# Reading an antibody interface with interleukin-3, swap by swap

The target is interleukin-3 from the lar gibbon, Hylobates lar: APMTQTTSLKTSWVNCSNMIDEIITHLKQPPLPLLDFNNLNGEDQDILMENNLRRPNLEAFNKAVKSLQNASAIESILKNLPPCLPMATAAPTRHPIRIKDGDWNEFRRKLKFYLKTLENEQAQQMTLSLEIS

The starting binder is an antibody Fv: VH: EVQLVQSGAEVKKPGSSVKVSCKASGYTFSSYSISWVRQAPGQGLEWMGEIDHGDGDIYYAQKFQGRVTITADESTSTAYMELSSLRSEDTAVYYCARVEGYFTGFDYWGQGTLVTVSS VL: NFMLTQPHSVSESPGKTVTISCTRSSGSIGYVFVQWYQQRPGSAPTTVIYRYSQRPSGVPDRFSGSIDSSSNSASLTISGLKTEDEADYYCQSVDITPHVHVFGGGTKLTVL

Folding the sequences together gives this model.
């Protein structure tokens, strides 16, 4: 029934939102210099937001996190994120995000944008589902 | 209870600068971004910029790039907006507002600070 | 890079219902949340709707928000109009790249 599905989606969204917020909390330490935080080019933004790249991009972050020191909390939460990703609708048209091994600032800048946009997309889907029901 | 309390009204001469403060209370200051929005007399709301001081992100509207500086002081839970090279068209009420979530809107607003620029 | 267009003014009688539109010029209205703010004369804005349709605590349920993909617009609906609803109303959304908050031009609601 629509209400049962809406209730299940809301519960899943809350769990996903909590995991995303926990990762972002870890990404804030140590604070970045202000000039570096906003240097994410448009091509990388498009790659990070593309629905059909959500799973390949997550795999890229899972690979990159292994080369970082003191990132085990992030790594463990990232492993639980796959159920939070949208279903792919087609084969991807571009390569997944690239991240230099061992570059903490590049990793967190890209992961923060990936997660913030994912959370926004999920929140919108939940809101639209409730309005339809 | 979340509160944003702004500094008092200012009268400034053209060419000078103004720095408006916004003291936050009732929540964990680093958990939410602060935006600055102004409103000229009889006009609509105009976004100026935003600081996510927990992340170190600062964003400026293109119109104000180079004239506006937004900062925050975690130890006093206070955000600041400084506007330089003031002109008469900068006469406005300046608001700070707390950003509710990522890519969303404002859930709490300061009371506003009137800045009058006159010779 | 988009604009939000609102009617300049609307009016309606007490007890009736009014709808204020907010049309997005490019990109889908469903891409990023729309918020609504009420501003009474001489006062700071207050949030009456966020995330398309959510009401903050203390906002009466006669205020509602919706979107319409076919007209690419959001709407604020106020039913059971009261004279205290007379105010300016602004919609707002976000351009993600670059990160910019965008306001509509505002709508003056008169309750006659």
């Amino acid at each position: 029934a629509p209400m049962t599905q809406t209730t299940s989606l809301k519960t899943s969204w809350v769990n996903c939102s909590n995991m995303i917020d926990e990762i972002i909390t870890h990404l804030k330490q140590p604070p970045l210099p202000l000039l570096d935080f906003n240097n994410l080019n448009g091509e990388d933004q498009d790659i990070l937001m593309e629905n059909n790249l959500r799973r390949p991009n997550l795999e890229a972050f899972n690979k990159a996190v292994k080369s970082l020191q003191n990132a085990s909390a992030i790594e463990s939460i990232l492993k639980n994120l796959p159920p939070c990703l949208p279903m792919a609708t087609a084969a991807p048209t571009r390569h997944p995000i690239r991240i230099k091994d061992g570059d903490w600032n590049e990793f967190r800048r890209k992961l923060k944008f990936y997660l913030k946009t994912l959370e926004n997309e999920q929140a919108q889907q939940m809101t639209l589902s409730l309005e339809i029901s | 209870e979340v509160q944003l309390v702004q500094s008092g009204a200012e009268v400034k001469k053209p060419g000078s600068s103004v720095k408006v403060s916004c003291k936050a209370s009732g929540y964990t200051f680093s958990s939410y971004s602060i935006s600055w929005v102004r409103q000229a007399p009889g006009q609509g709301l105009e976004w100026m910029g935003e600081i996510d001081h927990g992340d170190g992100d600062i964003y400026y509207a293109q119109k104000f790039q180079g004239r506006v500086t937004i900062t925050a002081d975690e130890s006093t839970s206070t955000a600041y907006m400084e506007l330089s090279s003031l002109r008469s068209e900068d006469t406005a009420v300046y608001y700070c507002a707390r950003v509710e979530g990522y890519f969303t809107g404002f859930d709490y607003w300061g009371q506003g600070t009137l800045v009058t620029v006159s010779s | 890079n988009f604009m939000l267009t609102q009617p300049h003014s609307v009016s309606e009688s007490p007890g009736k219902t009014v709808t204020i539109s907010c049309t997005r010029s490019s990109g889908s209205i469903g891409y990023v949340f729309v918020q609504w703010y009420q501003q009474r004369p001489g006062s700071a804005p207050t949030t009456v709707i966020y995330r398309y349709s959510q009401r903050p605590s203390g906002v009466p349920d006669r205020f509602s928000g919706s979107i319409d993909s076919s007209s690419n617009s959001a709407s604020l609906t106020i039913s059971g109009l009261k004279t205290e609803d007379e105010a300016d109303y602004y919609c707002q959304s976000v351009d993600i790249t670059p990160h910019v908050h965008v306001f509509g031009g505002g709508t003056k609601l008169t309750v006659l």

The site is mostly helical. At the start, VH aspartates face the target's K112 and K116, VH aromatic rings lie around K116, and VL reaches Q45, M49 and the stretch from A123 to E131.

Binder residues carry a VH or VL label, and unlabelled residues belong to the target. Numbering runs sequentially along each chain, without an antibody scheme. All structures and binding changes here are computed predictions, not measurements. Each candidate is built from, and compared with, the best design so far: the incumbent.

## 1. VL position 32

Swapping V to A at VL position 32 improves predicted binding. The valine in this CDR-L1 position only grazes Q124, whereas the alanine makes a backbone hydrogen bond to it. VH D55 and VH Y102 also gain backbone bonds, to K112 and N120 respectively. The smaller side chain may let the binder settle closer. This candidate becomes the incumbent.

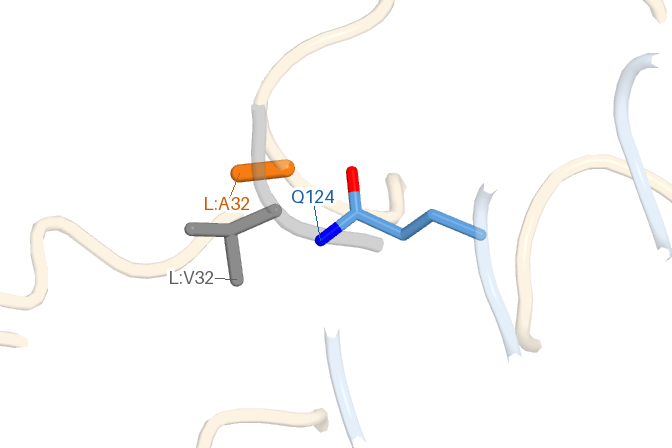
V to A at VL position 32 beside Q124, with the old side chain gray, the new one orange and the target blue. These views use one predicted model apiece and draw its polar contacts as dashes; the text counts only contacts that most of the models share.

## 2. VH position 55

With D to S at VH position 55, modelled binding is about as strong as the incumbent's. This CDR-H2 residue gives up salt bridges to K112 and K116, but serine still rests against K112 and hydrogen-bonds to K116. VH D57 picks up a salt bridge to K116, which may compensate. The incumbent stays.

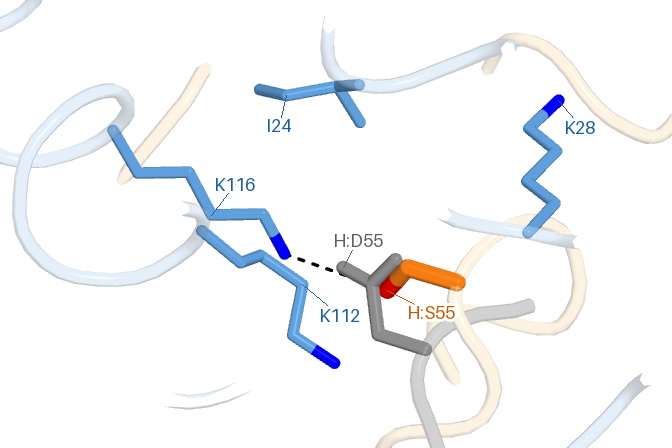
D to S at VH position 55, with I24, K28, K112 and K116.

## 3. VL position 97

Introducing T to P at VL position 97 is predicted to reduce affinity sharply. Both residues sit against Q45, but the binder shifts: VH D52 trades K116 for K112, and backbone bonds to K28 and K112 disappear. Proline restricts the backbone, so a reshaped CDR-L3 may fit poorly in this setting. The swap is dropped.

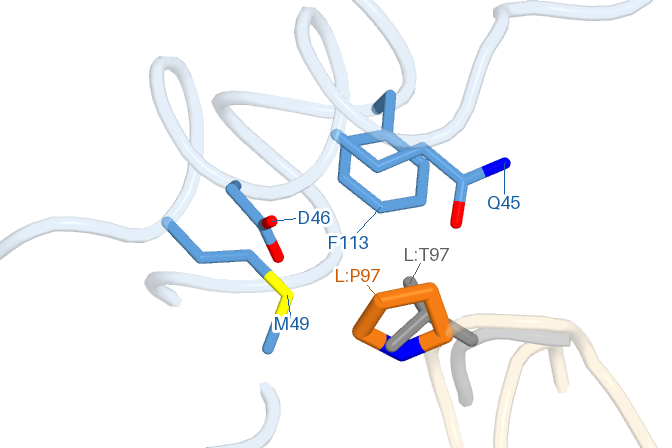
T to P at VL position 97, with Q45, D46, M49 and F113.

## 4. VH position 55 and VL positions 30, 31 and 97

This candidate combines D to S at VH position 55 with three VL swaps: G to K at position 30, Y to S at 31 and T to P at 97. It is expected to engage the target far less strongly than the incumbent.

VH S55 keeps a hydrogen bond to K112 but no salt bridges. VL K30 and VL S31 make backbone bonds to Q124 and N120, and VL P97 touches Q45 and M49. The binder moves, and VH Y102 loses its packing against I24 and E119. Candidate 3 makes proline a suspect, though the others may contribute. Nothing carries forward.

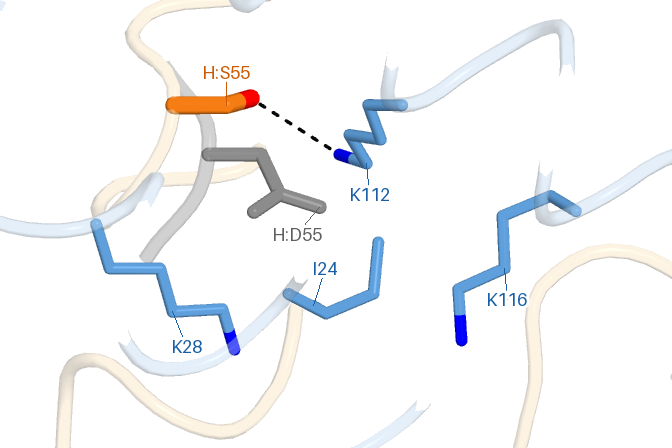
D to S at VH position 55 in this combination, with I24, K28, K112 and K116.

## 5. VH position 102

Predicted binding under Y to A at VH position 102 is severely impaired. This CDR-H3 tyrosine lies across I24, K116 and E119, hydrogen-bonds to D21 and makes a backbone bond to N120. Alanine retains only the K116 contact, probably leaving the surface beneath the ring poorly covered. The tyrosine stays.

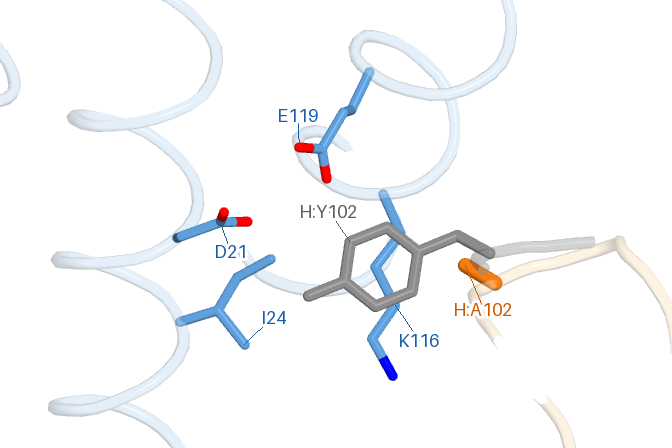
Y to A at VH position 102, with D21, I24, K116 and E119.

## 6. VH positions 53 and 54 and VL positions 97 and 98

Here VH takes H to L at position 53 and G to L at 54, while VL takes T to P at position 97 and P to K at 98. Computed binding is stronger than the incumbent's.

The old VH residues hardly reach the target. In a shifted pose, VH L53 makes a backbone bond to K28, VH L54 nestles against D21, I24 and T25, and framework residue VH E74 gains a salt bridge to K28. VL P97 makes a backbone bond to Q45, and VL K98 brushes N38.

No single swap can take the credit, but the proline that hurts alone is evidently accommodated in this company. All four enter the new incumbent.

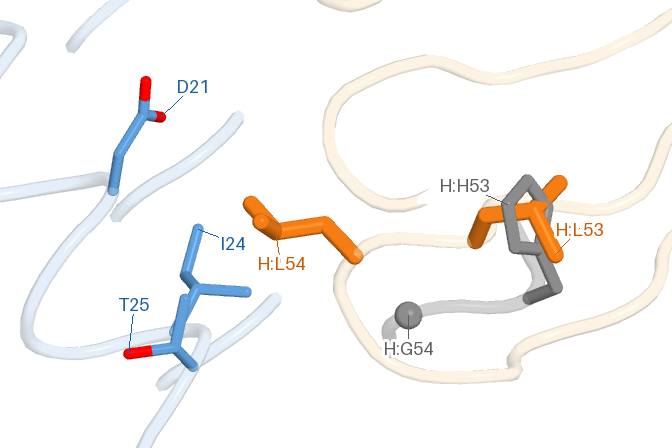
H to L at VH position 53 and G to L at 54, with D21, I24 and T25, and the old binder overlaid on the new pose.

## 7. VH position 54

Incorporating L to A at VH position 54 leaves predicted affinity about unchanged. Leucine's packing against D21, I24 and T25 dwindles to glancing contacts, while VH D55 regains a backbone bond to K112. The leucine's bulk therefore seems dispensable. The incumbent remains.

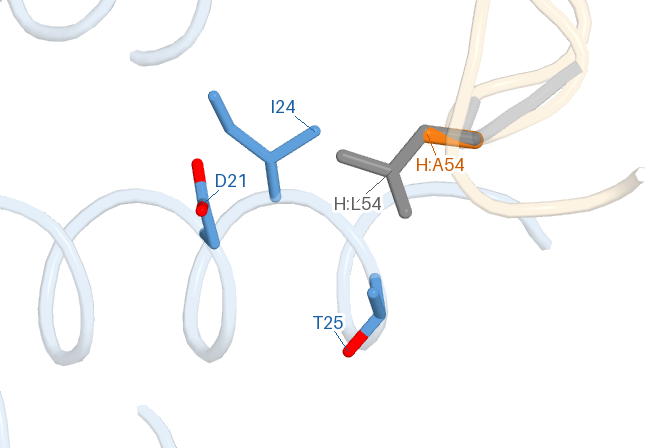
L to A at VH position 54, with D21, I24 and T25.

## 8. VH position 55

The candidate with D to Y at VH position 55 is predicted to engage the target far less strongly. The aspartate fits against I24 and K112 and pairs with the charges of K112 and K116. The tyrosine variant cannot be placed reliably, so its contacts are unknown. Since serine is tolerated in the earlier pose, crowding is a likelier explanation than lost charge alone. The aspartate stays.

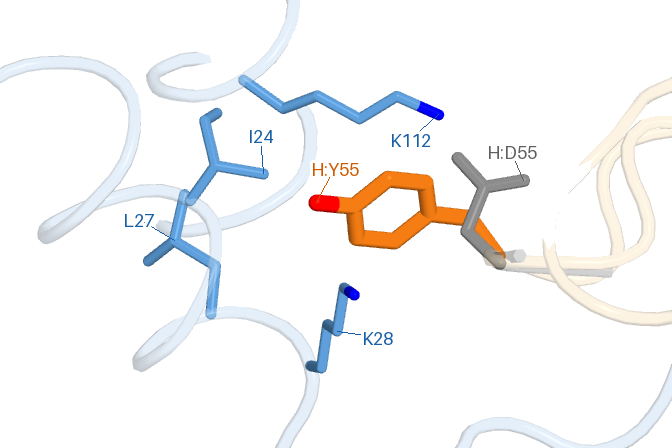
D to Y at VH position 55, with I24, L27, K28 and K112, and the old binder overlaid on the new pose.

## 9. VL position 31

Modelled binding under Y to S at VL position 31 is slightly improved. Both residues make the same backbone hydrogen bond to Q124, so the contacts do not explain the gain. Serine joins the incumbent.

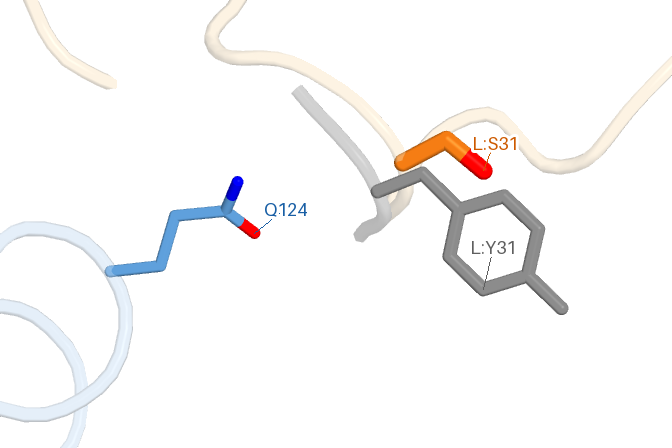
Y to S at VL position 31, with Q124.

## 10. VH positions 52 and 102 and VL positions 52 and 54

VH takes D to E at position 52 and Y to N at 102, and VL takes Y to N at position 52 and Q to A at 54. Predicted binding is weaker than the incumbent's.

VH E52 preserves the K116 salt bridge. VH N102 hydrogen-bonds to E119 but loses D21 and I24. In CDR-L2, VL N52 gives up the bond to Q124, and VL A54 loses faint contacts with T127 and L130. The missing VH ring is a plausible cause, as in candidate 5, but is not isolated here. The set is dropped.

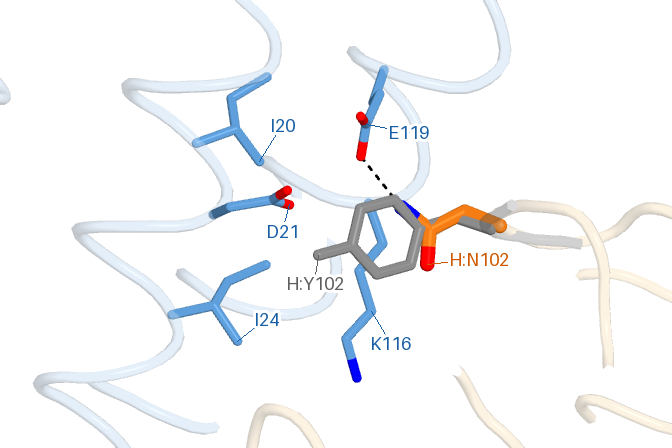
Y to N at VH position 102, with I20, D21, I24, K116 and E119.

## 11. VH position 58 and VL positions 31, 52 and 97

This candidate pairs I to W at VH position 58 with three VL swaps: S to I at position 31, Y to H at 52 and P to Q at 97. Together they are expected to leave affinity about the same.

VH W58 skims L32 and L35, VL H52 keeps the Q124 bond, and VL Q97 holds Q45 while adding a hydrogen bond to D46. However, VL I31 loses its backbone bond to Q124, and salt bridges from VH D55 to K112 and VH D57 to K116 vanish. Gains and losses may cancel. The incumbent stands.

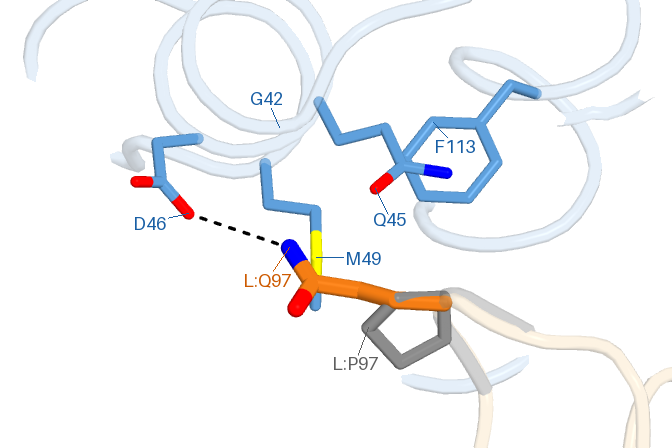
P to Q at VL position 97, with G42, Q45, D46, M49 and F113.

## 12. VH positions 54, 57 and 59 and VL position 51

With L to H at VH position 54, D to F at VH 57, Y to F at VH 59 and R to K at VL 51, the binder is modelled to engage far less strongly.

VH H54 lies against I24 and K28. VH F57 exchanges salt bridges to K112 and K116 for contacts with L32, F37 and R109, and VH F59 also meets F37. VL K51 remains peripheral. As the pose shifts, VH D52 loses K116 too. Disrupted charge pairing may outweigh the new packing, though no swap is singled out. None is kept.

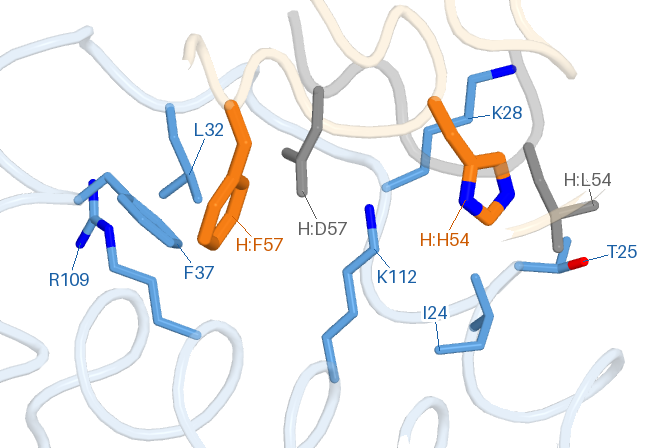
D to F at VH position 57 and L to H at 54, with target residues including I24, K28, L32, F37 and R109.

## 13. VL position 31

Predicted binding under S to N at VL position 31 is essentially preserved. Asparagine makes the same backbone bond to Q124 as serine and tyrosine, suggesting that the side chain matters little to this contact. Serine stays.

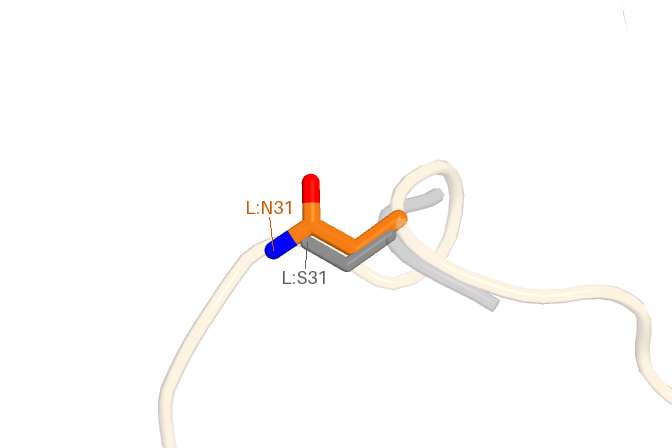
S to N at VL position 31, with no target residue close enough to draw.

## 14. VL position 33

With F to Y at VL position 33, computed binding is much weaker than the incumbent's. Phenylalanine rests on A123 and Q124. Tyrosine lies against N120 and Q124 and hydrogen-bonds to the backbone of A123 and Q124, while VH L53 loses its bond to K28. The contacts do not clearly explain so large a drop, though burying a hydroxyl can cost more than its bonds repay. Phenylalanine stays.

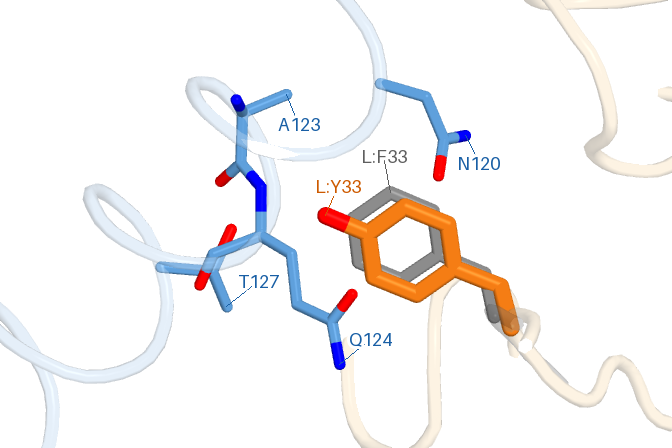
F to Y at VL position 33, with N120, A123, Q124 and T127.

## 15. VH position 102

Incorporating Y to F at VH position 102 is predicted to make little difference to affinity. The hydrogen bond to D21 goes, but the ring still covers I24, K116 and E119, and the backbone bond to N120 survives. Set beside the alanine result, this suggests that the ring matters more than its hydroxyl. The incumbent is retained.

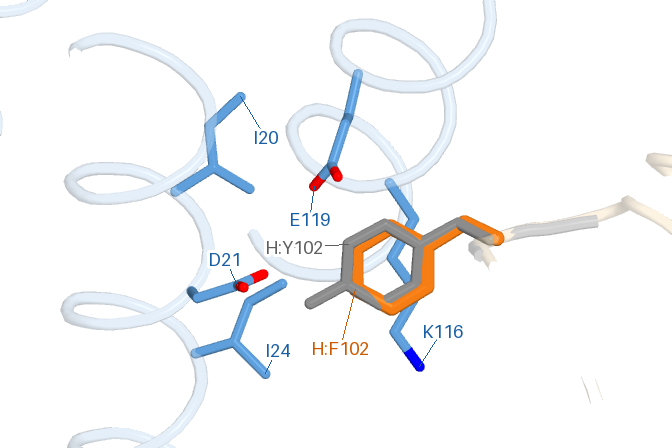
Y to F at VH position 102, with I20, D21, I24, K116 and E119.

## What this target wants

The best design overall is candidate 9: VH: EVQLVQSGAEVKKPGSSVKVSCKASGYTFSSYSISWVRQAPGQGLEWMGEIDLLDGDIYYAQKFQGRVTITADESTSTAYMELSSLRSEDTAVYYCARVEGYFTGFDYWGQGTLVTVSS VL: NFMLTQPHSVSESPGKTVTISCTRSSGSIGSAFVQWYQQRPGSAPTTVIYRYSQRPSGVPDRFSGSIDSSSNSASLTISGLKTEDEADYYCQSVDIPKHVHVFGGGTKLTVL

It differs from the start by VH L53, VH L54, VL S31, VL A32, VL P97 and VL K98. Its predicted binding is far better, and its interface is modelled with confidence.

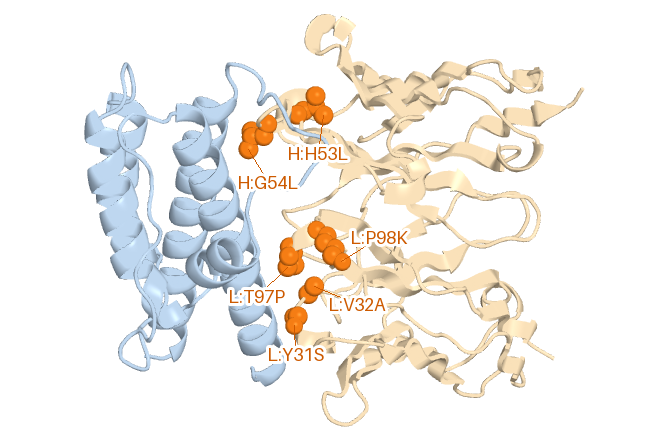
The final complex, with the target pale blue, the binder pale orange and side chains that differ from the start as orange spheres.

The predictions favor an acidic CDR-H2, with VH D52, VH D55 and VH D57 facing the K112 and K116 pair, alongside an aromatic ring at VH position 102. VH F103 and VH E74 also contact the target, though neither is varied. Near Q124, they favor alanine over valine at VL position 32, phenylalanine at VL 33 and, slightly, serine over tyrosine at VL 31. VH position 54 accepts leucine or alanine.

They argue against removing the ring at VH 102, putting a bulky tyrosine at VH 55 or adding a hydroxyl at VL 33. Proline at VL 97 is best avoided as a lone swap, since it appears in a predicted gain only together with changes at VL 98 and in CDR-H2.